Side-chain replacements in a nanobody against a DUF4286 family protein

The target was a bacterial DUF4286 family protein: MLVYSVTASVVKEVAPEWLHWMQRTHIPEVMATGFFTDYTLHRLVQPVVDPERVTFNIHYRCASMGELARYRKEAAPALQQAHQQRYGERVLAFRSILSEL

The starting nanobody, numbered sequentially along its chain rather than by an antibody scheme: QVQLVESGGGLVQAGGSLRLSCAASGRTSGMLVMGWFRQAPGKEREFVAVVRVGDGSTDYAHSVKGRFTISRDNAKNTVYLQMNSLKPEDTAVYYCAVLKVFGRGRGRYYWGQGTQVTVSS

Predicted complex (target, then binder):
Amino acid sequence: MLVYSVTASVVKEVAPEWLHWMQRTHIPEVMATGFFTDYTLHRLVQPVVDPERVTFNIHYRCASMGELARYRKEAAPALQQAHQQRYGERVLAFRSILSEL
Amino acid sequence: QVQLVESGGGLVQAGGSLRLSCAASGRTSGMLVMGWFRQAPGKEREFVAVVRVGDGSTDYAHSVKGRFTISRDNAKNTVYLQMNSLKPEDTAVYYCAVLKVFGRGRGRYYWGQGTQVTVSS
């Protein structure tokens, strides 16, 4: 199994609203694409990298690199555009691909 | 855990209609999204339609928009897929799925065993 890891640095003033939107709207839409079997969502508690921002991580589990490549080509652009249009520079994201050992 | 039982599959001529049902039972707390996916022979499983438990909003795959309608009976934890104007390309095993959430930070899909839909030309 692979883990598509999205780490988001969110301006603290919008973090509560962003988290609500993520849980009610964005994460369900990502999951509805059918490429991922499950997700976890965590808030970074320590270290405090920037006191003006809150850091979150979402792990989406996927069966293969082939499935993940299809997600990133076919579904991800529209989902990322919707996120970018809503939050712009107030949310900065880092994406990585992990393999479960 | 949650258990999903599909029904309503079968053989139908192109242009025809079928209605699929999926009943959720067992551990049904935390269901956020219910829906349908399908898998044709030699293909990856693909999204068909979902309905959100909270507000009833829906989403559809582009290939089925206007032909398929998803609906839910809240009282019975049952989701339906009305499939109209069926095409041979709709031939697949149709799986019921629910996205369950656990607390505020985890979610997982659970799957039924599937029901066969075959559309003859």
């Amino acid at each position: 199994m692979l883990v598509y890891s999205v780490t988001a640095s969110v301006v603290k003033e919008v973090a509560p609203e962003w988290l609500h939107w993520m849980q009610r709207t964005h994460i369900p839409e990502v999951m509805a694409t059918g490429f991922f079997t499950d997700y976890t969502l965590h808030r970074l508690v320590q270290p405090v990298v920037d006191p003006e921002r809150v850091t979150f991580n979402i792990h989406y589990r996927c069966a293969s690199m082939g499935e993940l490549a299809r997600y990133r080509k076919e579904a991800a652009p529209a989902l990322q555009q919707a996120h970018q249009q809503r939050y712009g520079e107030r949310v900065l994201a880092f994406r990585s691909i992990l393999s479960e050992l | 855990q949650v258990q999903l039982v599909e029904s309503g599959g079968g053989l139908v001529q192109a242009g025809g209609s079928l209605r699929l049902s999926c009943a959720a039972s067992g551990r049904t707390s935390g269901m956020l999204v219910m829906g349908w996916f399908r898998q044709a022979p030699g293909k990856e499983r693909e999204f068909v339609a979902v309905v959100r438990v909270g507000d009833g909003s829906t989403d559809y795959a582009h290939s089925v928009k206007g032909r398929f309608t998803i609906s839910r009976d809240n009282a019975k934890n049952t989701v339906y897929l009305q499939m109209n104007s069926l095409k041979p390309e709709d031939t697949a095993v149709y799986y019921c799925a629910v996205l369950k959430v656990f607390g505020r930070g985890r979610g997982r899909y659970y799957w039924g065993q599937g029901t066969q839909v075959t559309v003859s030309s």

All structures and binding outcomes here were computed, and none was measured in an experiment.

The first candidate, R52F/G54R in the nanobody's CDR2, was predicted to bind far better than the starting sequence. R52 had only grazed a target helix, whereas F52 packed against its P28, E29 and A32. G54 had made no lasting contact, while R54 lay against the target's R24 and T25 and formed a salt bridge with E29. An aromatic ring suits the small nonpolar surface of a proline and an alanine, and arginine complements glutamate, so either replacement could have helped. Elsewhere, the nanobody's D59 no longer sat near the like-charged E29, though its F47 lost contact with A32 and its R108 lost a salt bridge to the target's D38. Both replacements entered the parent sequence, the best design so far.

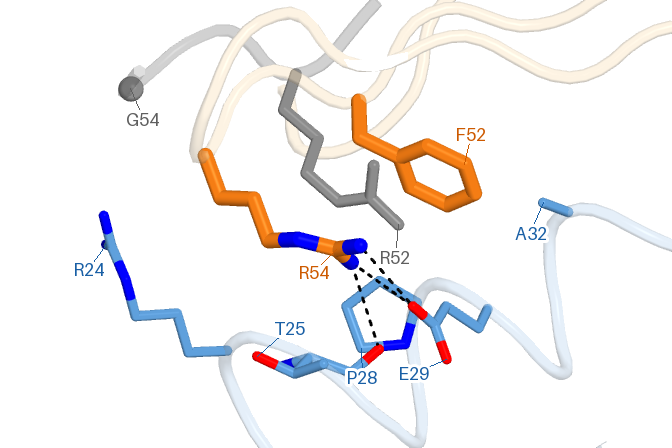
R52F/G54R beside target R24, T25, P28, E29 and A32, with old side chains in gray, new ones in orange and target residues in blue. Throughout, dashed lines are the polar contacts of just the one model drawn; the discussion ignores those that don't recur across predictions.

V33H/G105L was expected to be a much weaker binder than the parent sequence, and gave no reliable model of the complex. In CDR1, V33 had packed against the target's P28. In CDR3, G105 had made a backbone hydrogen bond with L41 on a target strand. Histidine is larger and more polar than valine, and leucine restricts a backbone more than glycine does, but the two effects could not be separated.

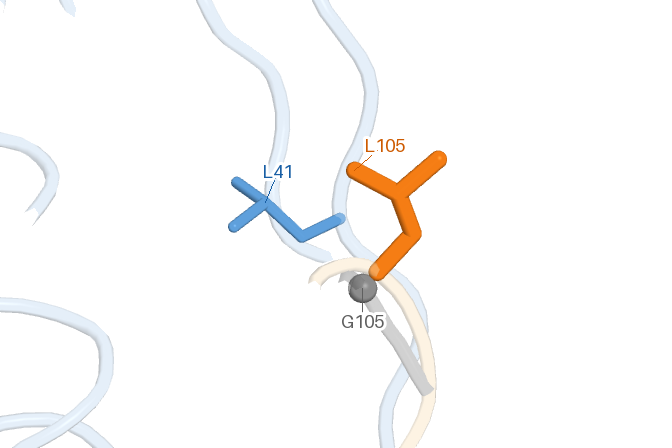
G105L near target L41.

V33G on its own came out far behind in the prediction, again with no dependable placement on the target. Glycine removed the small branched side chain that had rested on the target's P28, and may also have loosened CDR1. Together with the histidine candidate, this suggested that the position needs a compact nonpolar group.

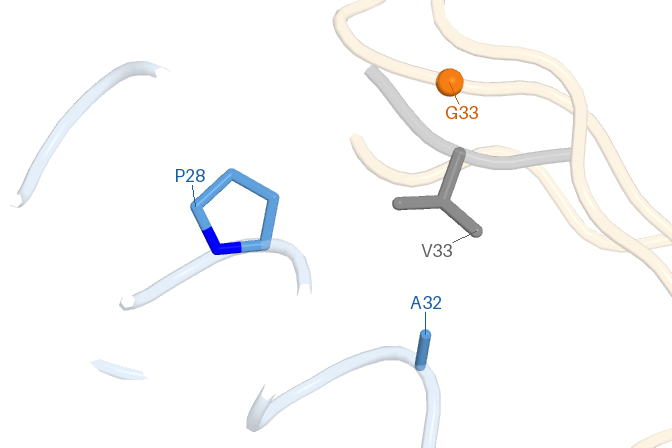
V33G near target P28 and A32.

With G107H/Y109P in CDR3, predicted affinity decreased sharply and no convincing complex emerged. G107 and Y109 had paired, backbone to backbone, with the target's Y39 and T37. The tyrosine had also packed on the target's M31 and hydrogen bonded to its backbone. Proline has no amide hydrogen to donate and fits poorly in strand pairing, while histidine adds bulk where there had been none. Either could have disrupted this stretch.

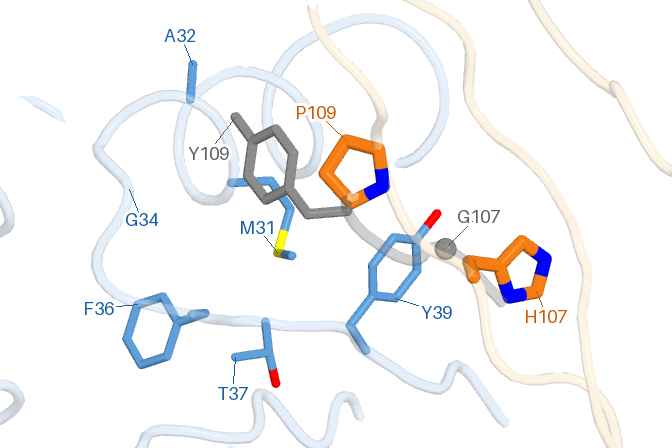
G107H/Y109P with target M31, A32, T37 and Y39.

G103S, also in CDR3, was predicted to bind better and was carried forward. Neither glycine nor serine made a steady contact with the target. Elsewhere, the nanobody's L32 gained packing against the target's P28, and its R104 lost a backbone hydrogen bond to Q23. Serine may have narrowed the range of shapes open to a glycine-rich loop, but the contacts did not explain the gain.

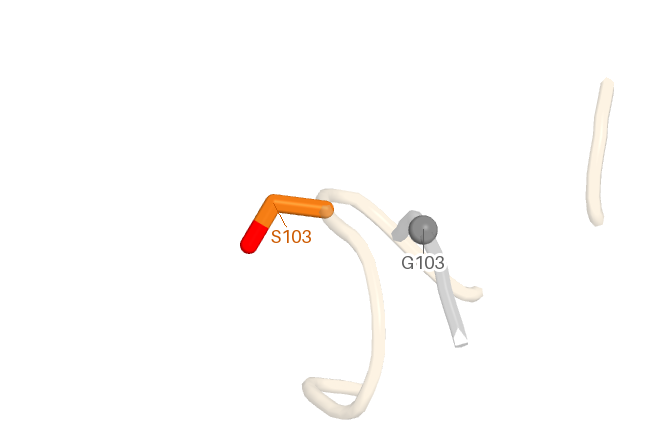
G103S, with no target residue close enough to be drawn.

R108K scored below the new parent sequence in the prediction. Both side chains packed against D38 on the target strand, and both are positively charged. Arginine's broad, flat tip may have fitted there better than lysine's small amino group, although no change in contacts accounted for the difference.

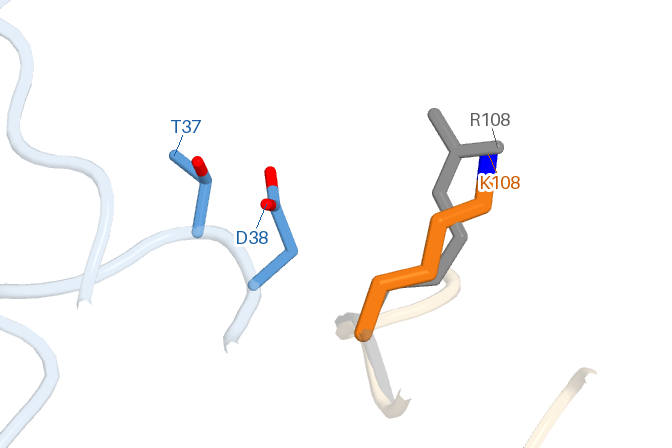
R108K beside target T37 and D38.

R54G/L99F was predicted to bind far worse, and the model could not place it with confidence. The first replacement took away the CDR2 arginine, which in this parent sequence lay against the target's R24. The second put a rigid ring in CDR3 where leucine had packed on the target's M31. Lost contact, crowding or both may have been responsible.

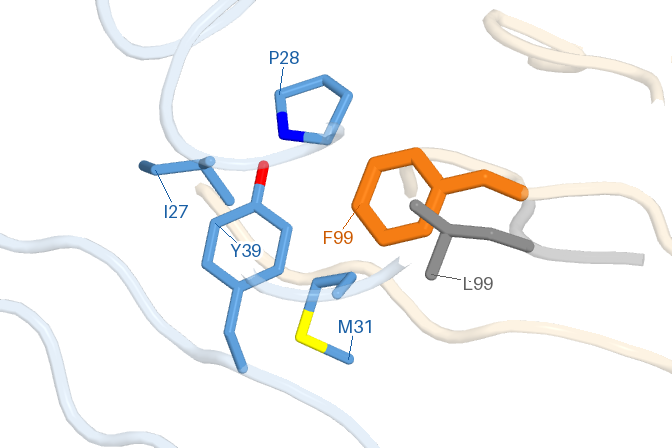
L99F among target I27, P28, M31 and Y39.

L99K was also expected to be a much weaker binder and yielded no trustworthy complex. Leucine had offered a nonpolar partner to the target's M31. Lysine would bring a charge to that spot, and burying a charge without an acidic partner is costly. The position appeared to favor both the shape and the hydrophobicity of leucine.

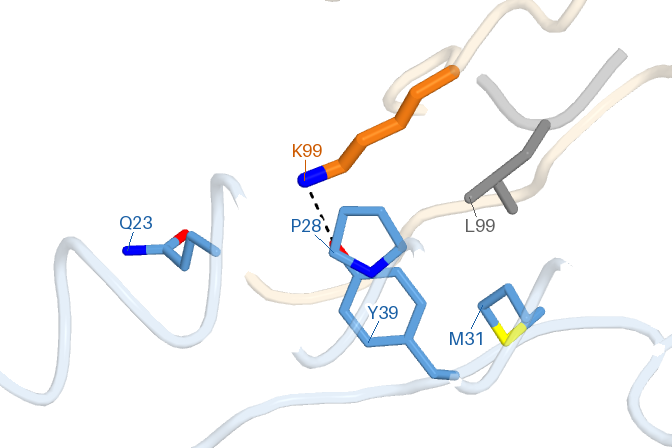
L99K near target Q23, P28, M31 and Y39.

For R54Q, predicted affinity decreased steeply. Glutamine kept the packing against the target's R24 and even added a hydrogen bond to it. However, the nanobody's V33 lost contact with P28, and its R108 came close to the target's like-charged R61. Removing the charge near the target's E29 may have let the nanobody shift, though the local contacts alone did not explain so large a drop.

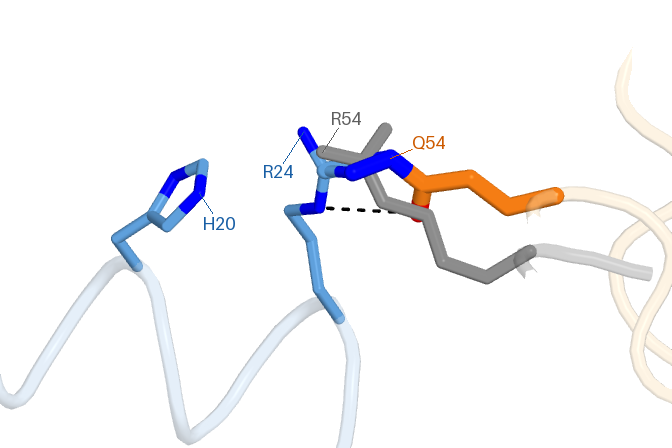
R54Q beside target H20 and R24.

Y109V came out ahead in the prediction and joined the parent sequence. Valine gave up the tyrosine's packing and hydrogen bond with the target's M31 but kept the backbone bond to T37. The nanobody's V33 gained contact with the target's A32, and in the framework its F37 and E44 gained packing against T33 and R70, respectively. Its L32 lost contact with P28. Valine's branched side chain favors a strand conformation, and its smaller size may have allowed the nanobody to settle closer to the helix.

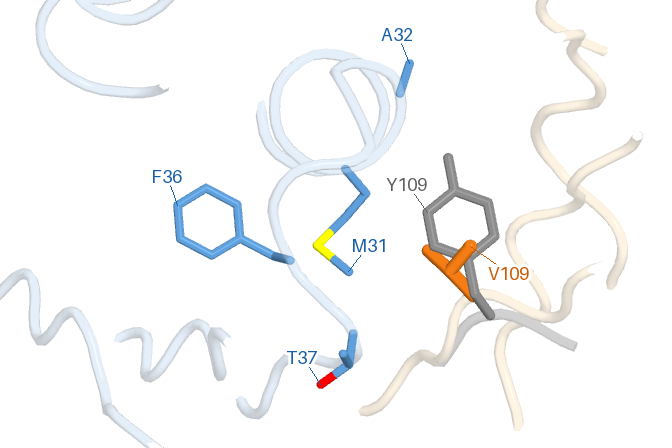
Y109V with target M31, A32, F36 and T37.

R54E/R104S was predicted to bind about as well as the updated parent sequence and was not kept. R54 had packed on the target's T25 and formed a salt bridge with E29, while E54 instead packed and formed a salt bridge with R24. In CDR3, R104 had only brushed the target's Q23, and serine made no stable contact. Because this helix offers both charges, position 54 could apparently trade one partner for the other. That might explain why the neutral glutamine had fared poorly, although it was tried in a different parent sequence.

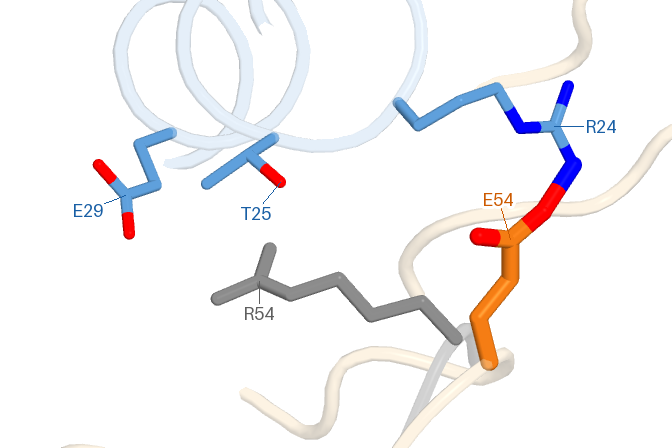
R54E beside target R24, T25 and E29.

R106K/G107H fell far behind in the prediction, with no reliable binding arrangement. In the parent sequence, R106 packed on the target's T40 and G107 paired with the backbone of Y39. Both candidates containing H107 had now lost the modelled complex, which suggested little room for a side chain there. Histidine was never tried alone, however, so the lysine could have contributed.

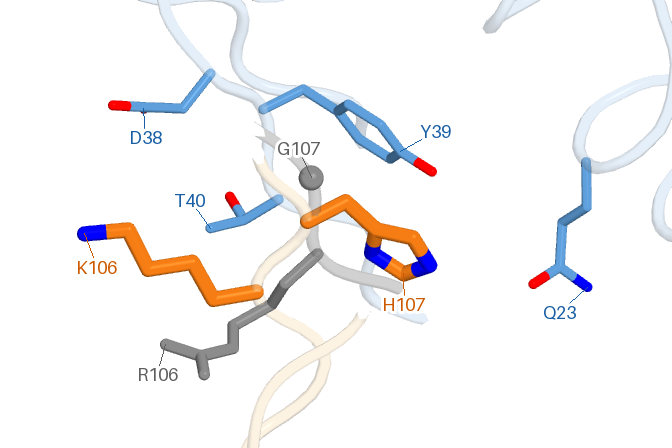
R106K/G107H along target D38, Y39 and T40, with Q23 also drawn.

G105R/V109S was expected to be a weaker binder. Both positions kept their backbone hydrogen bonds, to the target's L41 and T37 respectively, and R105 added packing against L41. The nanobody's R104 also regained its backbone bond to Q23, and its R108 the salt bridge to D38. These additions did not explain a decline. Serine's weaker preference for strands, or another positive charge in an arginine-rich loop, may have outweighed them.

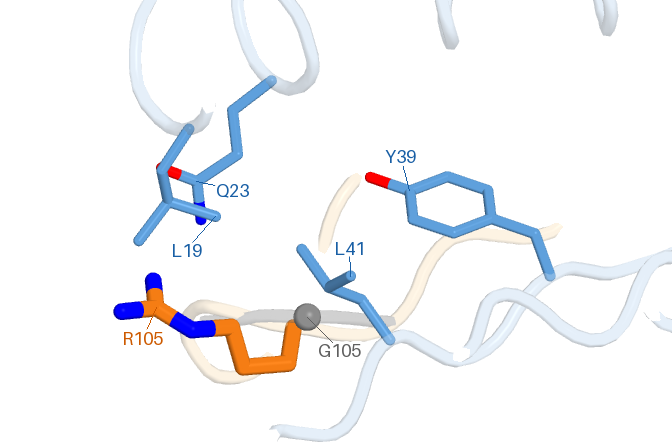
G105R near target L19, Q23, Y39 and L41.

V50I in CDR2 was predicted to bind worse. Valine had made only marginal contact with the target's A32, and isoleucine packed against it. The nanobody's L32 also reached P28, but its V33 lost both P28 and A32, its F52 lost E29, and its R54 ended up near the like-charged R24. The extra carbon seemed to act as a wedge, improving one contact while lifting neighboring side chains off the helix.

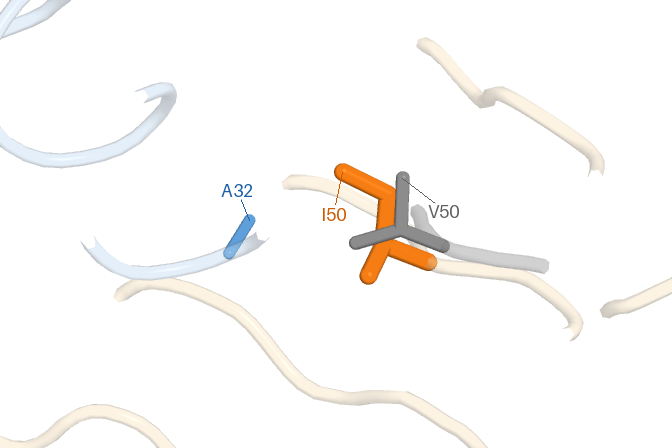
V50I beside target A32.

With V101L/R104V in CDR3, predicted affinity was essentially unchanged, and the parent sequence was retained. Leucine skimmed the target's Y39 just as valine had, and position 104 lost its faint contact with Q23. Elsewhere, the nanobody's V50 gained packing on A32, its L99 reached Y39 and its R54 made a backbone hydrogen bond with R24, while its V33 lost A32. Both replaced positions seemed to lie at the margin of the interface.

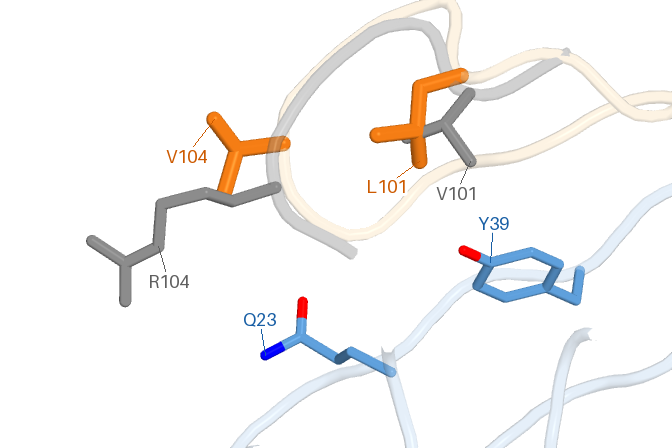
V101L/R104V near target Q23 and Y39.

R104H scored level with the parent sequence in the prediction and was set aside. A glancing contact with the target's Q23 gave way to an equally light one with L41. Along with the serine and valine candidates, this suggested that the arginine's length and charge mattered little here.

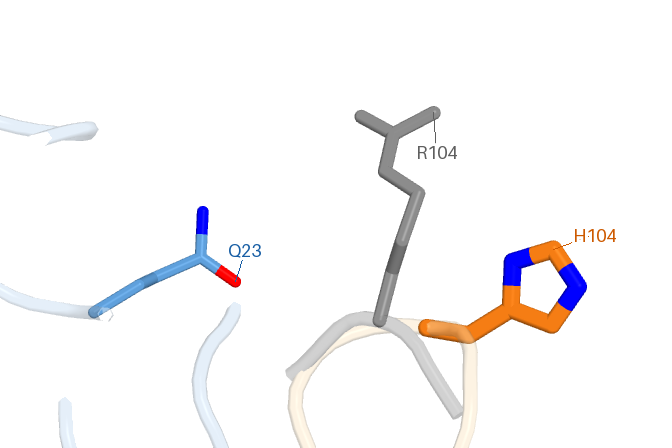
R104H near target Q23.

G105D likewise came out even in the prediction and was not adopted. Aspartate preserved the backbone hydrogen bond with the target's L41 and added packing against it, while the nanobody's R104 recovered its backbone bond to Q23. Glycine was therefore not essential at position 105. The backbone bond survived with either aspartate or arginine, but neither candidate turned the extra contact into a predicted gain.

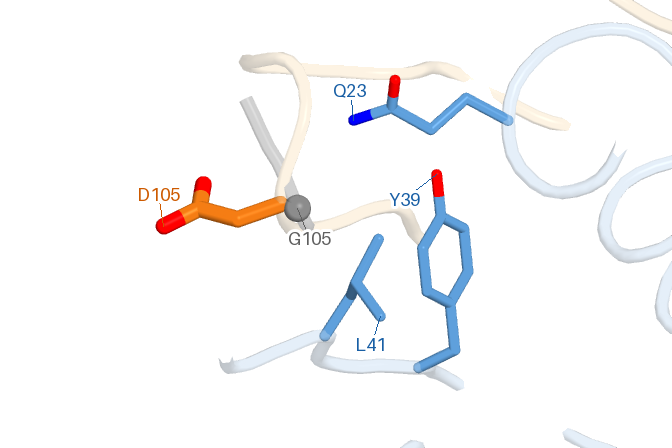
G105D near target Q23, Y39 and L41.

The best design overall carried R52F/G54R/G103S/Y109V. It was predicted to bind far better than the starting nanobody, with a confidently modelled interface.

Its sequence was: QVQLVESGGGLVQAGGSLRLSCAASGRTSGMLVMGWFRQAPGKEREFVAVVFVRDGSTDYAHSVKGRFTISRDNAKNTVYLQMNSLKPEDTAVYYCAVLKVFSRGRGRVYWGQGTQVTVSS

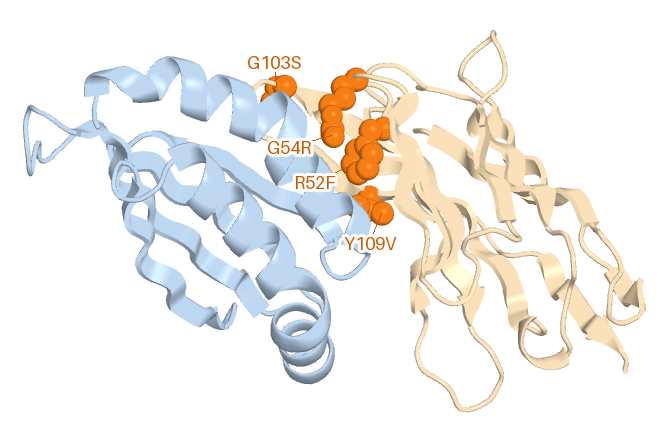
The whole final complex, with the target in pale blue, the nanobody in pale orange and side chains that differ from the start as orange spheres.

The predictions favored a binder that held two neighboring features of this target. On the helix, the target's P28, M31 and A32 suited closely fitted nonpolar side chains: a small branched one at the nanobody's V33, an aromatic ring at F52 and a leucine at L99. Position 54 did best with a charge, either arginine facing the target's E29 or, in a paired replacement, glutamate facing R24. Along the strand, the nanobody's positions 105, 107 and 109 made backbone hydrogen bonds with the target's L41, Y39 and T37. Valine was preferred to tyrosine at 109, and arginine to lysine at 108, beside the target's D38. Serine was favored over glycine at 103 without touching the target, while 104 tolerated varied side chains.

The predictions argued against removing the side chain at nanobody position 33, putting lysine at 99 or glutamine at 54, and enlarging V50. Less certainly, because they were tried only in pairs, they also disfavored bulk at 107 and proline at 109. An added contact was a poor guide by itself, and the preferred designs kept the helix packing and the strand pairing intact together.